Sequence replacements in a minibinder against a Dokdonia RES domain-containing protein

The target is a RES domain-containing protein from Dokdonia.

Target sequence: MRVYRIAKGKYAQDLSGEGARLYGGRWNRKGTSVLYTAGNSSLAMLEKLVHIPPYVFPKDLKITVLEFPDKVGVGQITLDDLPVDWMHRPEHPSVLDIGDQFVMQSEFLCLKVPSAINPIDHNVLLNPKHRDFSKVKIIDELPIIFDRRLLKEV

Starting binder sequence: HKMSEKEFNELWKLFLKELAKKLRDWKMDDDKKLLEAMRAALRKVLRRKGYSEKDVEKIWKTFLRRAIKKGLTFIMDVLVEFMNVMYDYFVYNQ

Backbone model:
């Protein structure tokens, strides 16, 4: 299975889930180490763009490709498991509990969760403390480069 | 018709959602598909909101000109510039 993560270059190799532990996230409270990834590369980029205001350019972003065996335990949360307004801010306690319990119970290496951008796509939470986390490998780290020659043809 | 900041944020989210659908199988080295998906997502979202093809083409041409002039080399900067062109068209420079 391959999953995709965008981070600043200095954090691209950091798989600890420290950012989520320090600041919380949609699926976890402060104190829970969980690694947020996307199920495809475009989703990883678009998740970053949702909250960027006009005239703010992100700096030094790289996309990291992670790979792990398909035979590891995979949990899944569907829209049916969630309150109707699960995307609400501040986050529902039941949504935050999902990520916290995923890490605390440590039954699965990864948990597929709905994307707020496109509910038919999924994000993938990884548990850095899971016994199989050592099987997660960074197989590529890419700059997000564009061939600007194509701008002239269109 | 001008948009408020709030209306523009909703438009941008709808654009990103449509772009996500078009790029589900996208390879990161297929920049032509990225541009085609951006133009198609723009068209779909604007036409659904009652804007004309002329609006779509004006935004697209402005985006290409500004991206070329700035010499953008990163996909994220290309997408942010596209947002800036839309923002100017609907919020700032109508």
């Amino acid at each position: 299975m391959r999953v995709y993560r965008i981070a600043k270059g200095k954090y691209a190799q950091d798989l600890s889930g420290e950012g989520a532990r320090l600041y919380g996230g949609r699926w976890n409270r402060k104190g829970t180490s969980v690694l947020y990834t996307a199920g495809n590369s475009s989703l990883a980029m678009l998740e970053k763009l949702v909250h960027i205001p006009p005239y703010v350019f992100p700096k030094d972003l790289k996309i990291t490709v992670l790979e792990f065996p398909d035979k590891v335990g995979v949990g899944q949360i569907t829209l049916d498991d969630l309150p109707v307004d699960w995307m609400h801010r501040p986050e529902h306690p039941s949504v935050l509990d999902i990520g916290d319990q995923f890490v605390m119970q440590s039954e699965f290496l990864c948990l597929k969760v709905p994307s707020a951008i496109n509910p038919i796509d999924h994000n993938v939470l990884l548990n850095p403390k899971h016994r199989d986390f050592s099987k997660v490998k960074i197989i590529d780290e890419l700059p997000i480069i564009f061939d600007r020659r194509l701008l002239k043809e269109v | 018709h001008k948009m408020s900041e709030k209306e523009f944020n909703e438009l941008w989210k709808l654009f990103l959602k449509e772009l996500a659908k078009k790029l589900r199988d996208w390879k990161m080295d297929d920049d032509k598909k990225l541009l085609e998906a951006m133009r198609a997502a723009l068209r779909k979202v604007l036409r659904r909101k009652g804007y004309s093809e002329k609006d779509v083409e004006k935004i697209w041409k402005t985006f290409l000109r500004r991206a070329i002039k700035k010499g953008l080399t990163f996909i994220m900067d290309v997408l942010v510039e596209f947002m800036n062109v839309m923002y100017d068209y609907f919020v700032y420079n109508q």

All structures, and the effect of every sequence change, are computational predictions rather than measurements.

Round 1. The starting binder is the first template, meaning the best design so far, and receives L to D at position 72. This loop leucine only grazes target F146 and R148. The replacement is predicted to be severely damaging. D72 lies against target F57 instead, while binder I75 stops packing on target I145 and binder D88 on target Y55. The change of neighbours suggests that the loop rearranges when a charge takes the place of its hydrophobic side chain, disturbing helix 4 just beyond it.

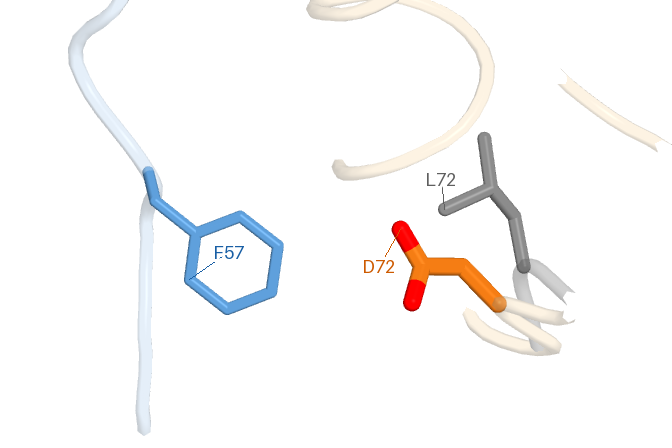
L to D at binder position 72 beside target F57, with the old side chain in gray, the new one in orange and the target in blue. Throughout, dashed lines are the polar contacts of just the one model drawn; some don't hold up in repeat predictions, and the text doesn't count them.

Round 2. The replacement is L to F at position 35, in helix 2, where leucine packs against a hydrophobic patch formed by target F146, L150 and L151. A damaging effect is predicted. F35 keeps all three partners, and a few contacts appear elsewhere, including a backbone hydrogen bond from binder L72 to target R148. The contacts do not explain the decline, although the rigid ring may fit this patch less well than leucine.

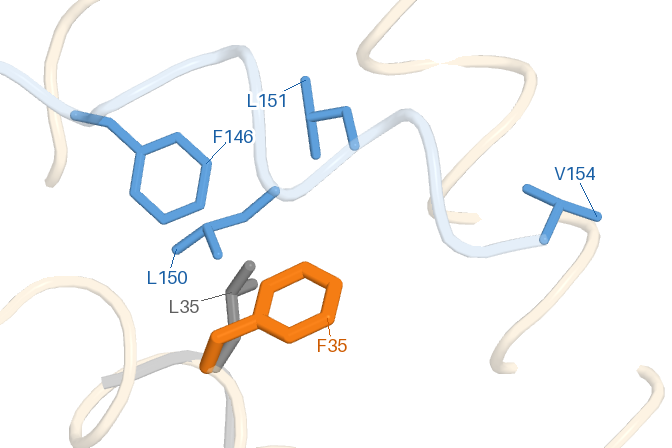
L to F at binder position 35, with target F146, L150, L151 and V154.

Round 3. One turn earlier in helix 2, the template receives D to H at position 31. The aspartate rests on target F146 and hydrogen-bonds to the backbone of target D147. This replacement is predicted to be advantageous, and the variant becomes the template. H31 retains both interactions, adds a hydrogen bond to the backbone of target I145, and packs on target D147 and L150. The benefit may come from removing a negative charge beside the acidic D147 while preserving the backbone bond, and need not depend on the added contacts.

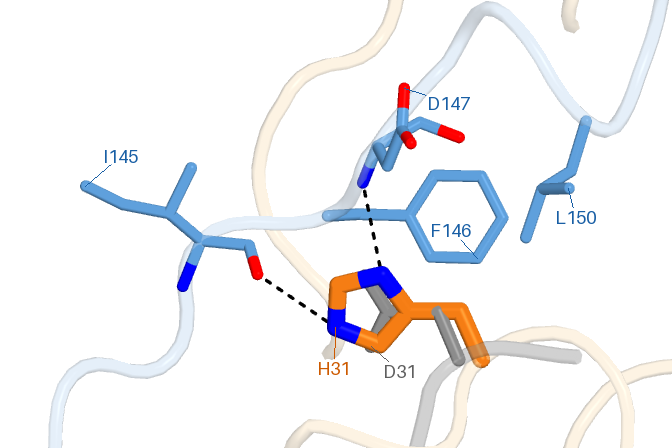
D to H at binder position 31, with target I145, F146, D147 and L150.

Round 4. In helix 4, the replacement is N to S at position 84. The asparagine lies against target Y55 and hydrogen-bonds to its backbone. The prediction is that the change is highly damaging. S84 loses both interactions and touches target F57 instead. Farther away, binder K17, L23 and R24 stop packing on target I117, S42 and D121, respectively, although some contacts form elsewhere. Serine is probably too short to reach the Y55 backbone, and losing this anchor may let the whole binder shift.

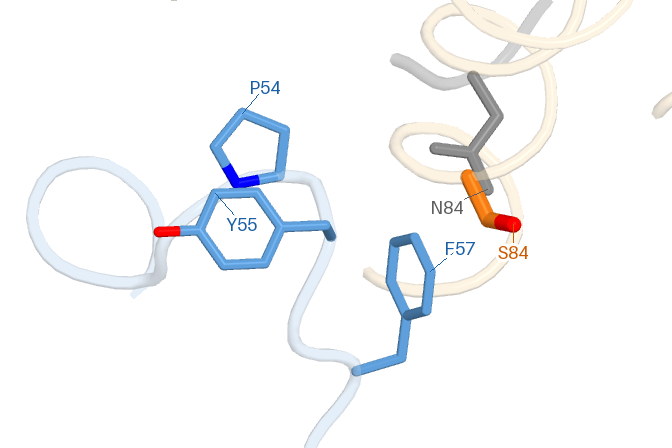
N to S at binder position 84, with target P54, Y55 and F57.

Round 5. The template receives L to S at position 35, where leucine meets target F146, L150 and L151. This replacement is predicted to be strongly damaging. S35 no longer reaches F146 and only brushes the two leucines. In helix 3, binder L64 also loses target V154, and binder I68 loses target K152. A small polar side chain probably leaves the hydrophobic patch poorly covered and loosens the hold on the target's C-terminal end. Together with round 2, this suggests that the site needs both the nonpolar character and the shape of leucine.

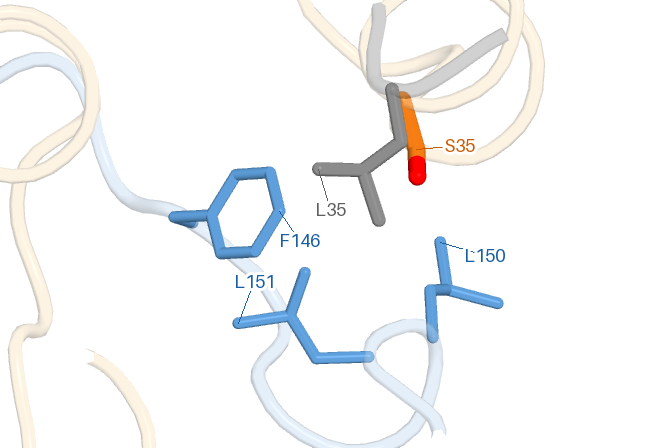
L to S at binder position 35, with target F146, L150 and L151.

Round 6. The loop between helices 1 and 2 receives M to L at position 28. The methionine sits among target S41, M45, I63, L142 and I144. Leucine is predicted to be tolerated, with no clear gain, so the template keeps methionine. L28 maintains these contacts except the one with I144. A hydrophobic side chain of similar size appears sufficient for this largely nonpolar pocket.

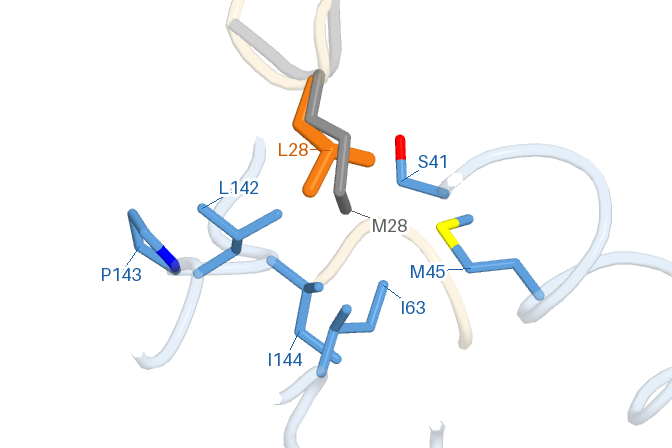
M to L at binder position 28, with target S41, M45, I63, L142, P143 and I144.

Round 7. The replacement is K to A at position 13, in helix 1, where the lysine leans on target V50. It is predicted to be neutral, and the template is unchanged. A13 makes no consistent contact with the target. The lysine contact therefore seems dispensable, perhaps because binder L16 also covers V50.

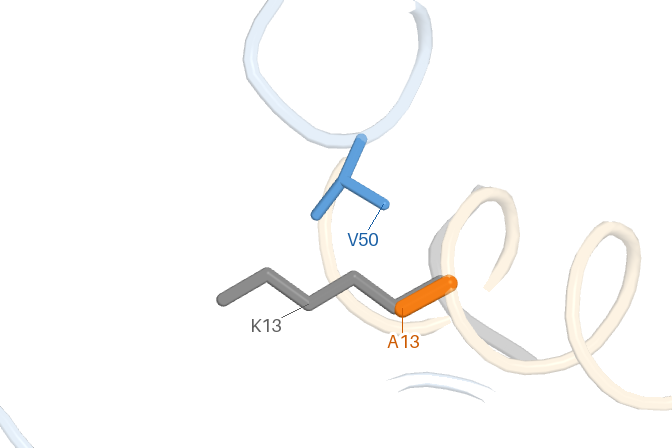
K to A at binder position 13, with target V50.

Round 8. The template receives H to S at position 31. The histidine hydrogen-bonds to the backbones of target I145 and D147 and packs on target F146, D147 and L150. The prediction shows little difference, and histidine is retained. S31 gives up I145 and L150 but keeps the D147 backbone bond and the packing on F146 and D147. Since serine does about as well without the ring, the gain in round 3 more plausibly reflects removal of the negative charge than the additional contacts.

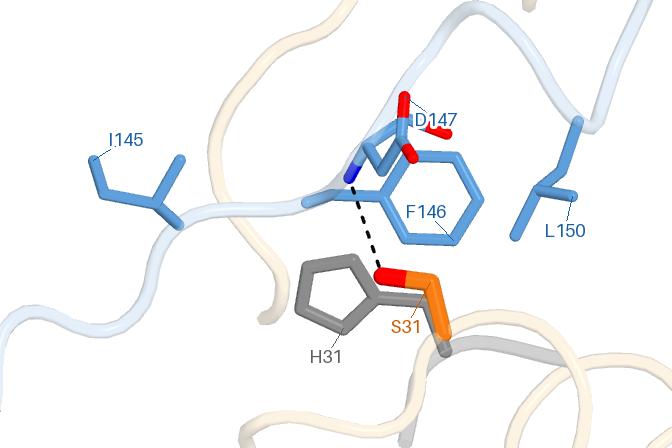
H to S at binder position 31, with target I145, F146, D147 and L150.

Round 9. In the loop leading into helix 4, the replacement is F to D at position 74. The phenylalanine packs on target I145. An advantageous effect is predicted, and this variant, which also carries H31, becomes the template. D74 makes only marginal contact with target I144 and F146, so direct contacts do not account for the gain. Aspartate often stabilizes the beginning of a helix, and it might help position binder T73 and I75, which pair with the target backbone on either side of it.

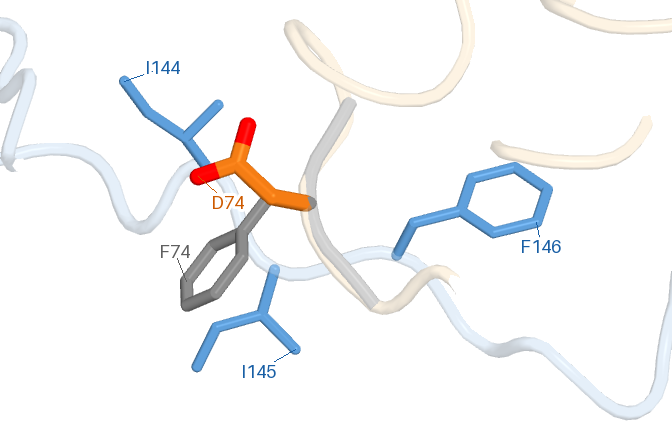
F to D at binder position 74, with target I144, I145 and F146.

Round 10. Farther along helix 4, the replacement is D to E at position 88. The aspartate hydrogen-bonds to target Y55 and lies against it. The longer side chain is predicted to be tolerated without benefit, and it is not carried forward. E88 reproduces both interactions, suggesting that there is room for an extra methylene group between the helix and the carboxylate.

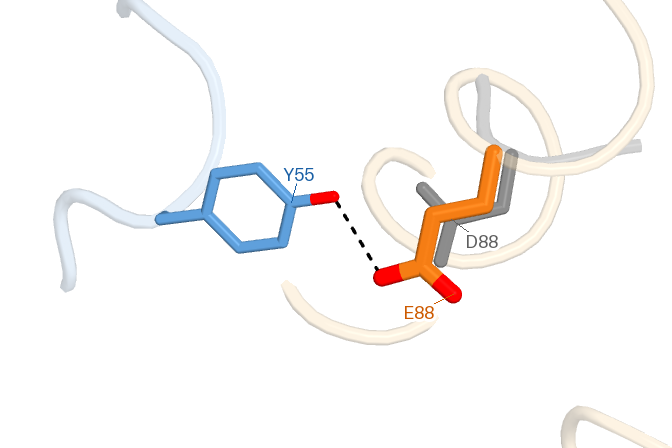
D to E at binder position 88, with target Y55.

Round 11. Near the binder's N-terminus, the template receives K to R at position 2. The lysine has no persistent target contact. No appreciable effect is predicted, and lysine stays. R2 likewise finds no steady partner, so exchanging one positive side chain for another away from the interface probably changes little.

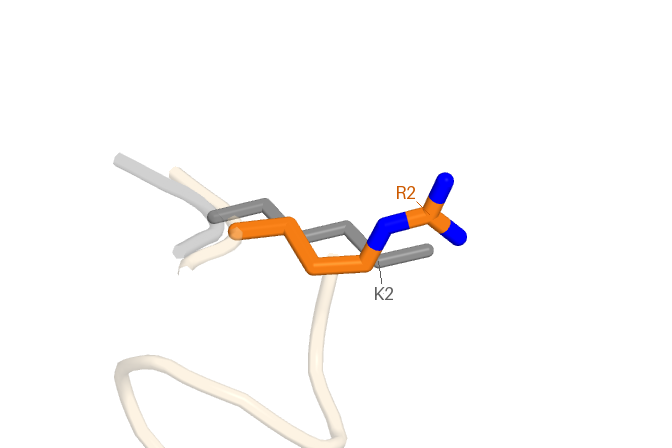
K to R at binder position 2, with no target residue close enough to be drawn.

Round 12. The replacement is M to N at position 83, in helix 4, where methionine packs on target I52. It is predicted to be damaging. N83 still touches I52, so the decline is not a simple loss of contact. A shorter, polar amide is probably a poorer partner for isoleucine, and asparagine is also less favorable within a helix.

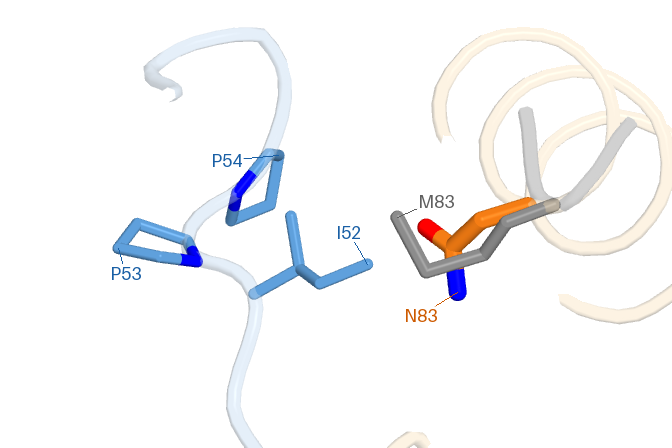
M to N at binder position 83, with target I52, P53 and P54.

Round 13. Helix 2 receives K to E at position 32, whose lysine makes only glancing contact with target L150. The charge reversal is predicted to be tolerated, with no clear advantage, and the template stands. E32 packs against L150. Either residue can offer its aliphatic stem to the leucine while leaving its charged end in solvent, which may explain the indifference to charge.

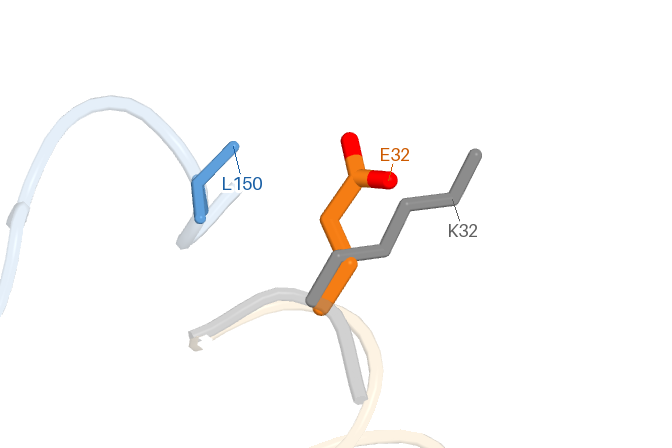
K to E at binder position 32, with target L150.

Round 14. In helix 1, the replacement is L to F at position 16. The leucine rests on target L49 and V50. The predicted effect is severely damaging. F16 keeps both partners and also reaches target L46, and a salt bridge forms between binder R65 and target E153. However, binder W12 loses its hydrogen bond to the backbone of target L49, binder K17 loses target I117, and binder M28 loses target M45. The larger ring probably wedges helix 1 away from its original position, costing more than the new contacts provide.

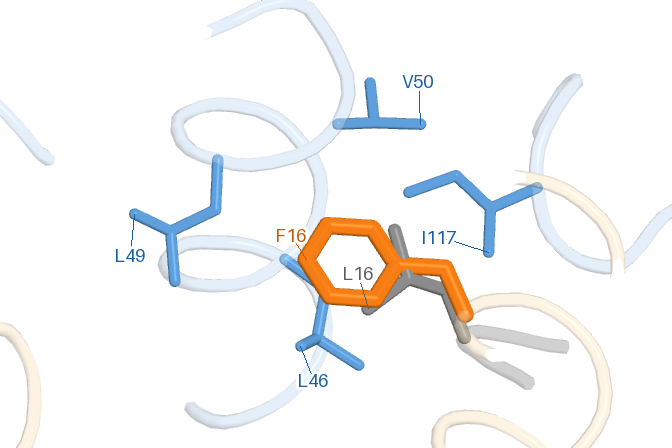
L to F at binder position 16, with target L46, L49, V50 and I117.

Round 15. Helix 3 receives F to W at position 63, where phenylalanine only skims target L151. The replacement is predicted to be essentially neutral and is not adopted. W63 packs on L151, and binder R66 gains a hydrogen bond to target Y55, but binder L35 loses target L150 and binder A67 loses L151. The larger ring seems to redistribute the packing without improving it.

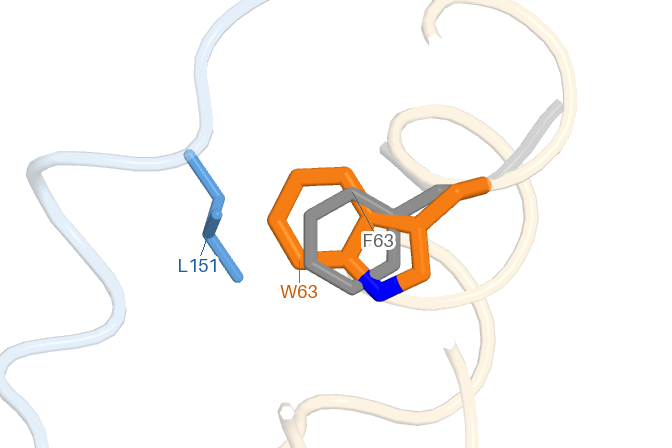
F to W at binder position 63, with target L151.

The best design overall is the template from round 9, carrying D to H at position 31 and F to D at position 74. It is predicted to be far better than the starting binder, and its interface is modelled with confidence.

Final binder sequence: HKMSEKEFNELWKLFLKELAKKLRDWKMDDHKKLLEAMRAALRKVLRRKGYSEKDVEKIWKTFLRRAIKKGLTDIMDVLVEFMNVMYDYFVYNQ

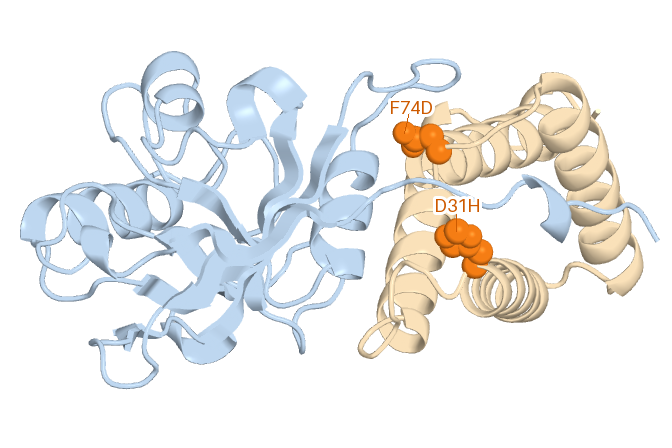
The final complex, with the target in pale blue, the binder in pale orange and the side chains that differ from the start as orange spheres.

The predictions favor a binder that covers this target's hydrophobic surfaces with closely fitting aliphatic side chains. Leucine is preferred at binder position 16, against target L49 and V50, and at position 35, against target F146, L150 and L151. Methionine suits position 83 beside target I52, and either methionine or leucine serves at position 28. Binder M76 packs among target I6, M45, K48, L49 and L61, while binder T73 and I75 form backbone hydrogen bonds with target F146 and I144, although these three positions are not varied here.

Among the polar positions, the predictions favor asparagine at binder position 84 to reach the backbone of target Y55, and accept either acidic residue at position 88. At position 31, they favor an uncharged group that can hydrogen-bond to the backbone of target D147. Aspartate is preferred over phenylalanine at position 74, despite making little contact, and positions 2, 13, 32 and 63 accept the alternatives tried. The replacements to avoid, according to the predictions, are phenylalanine at 16 or 35, small polar residues at 35 or 83, serine at 84, and aspartate at 31 or 72.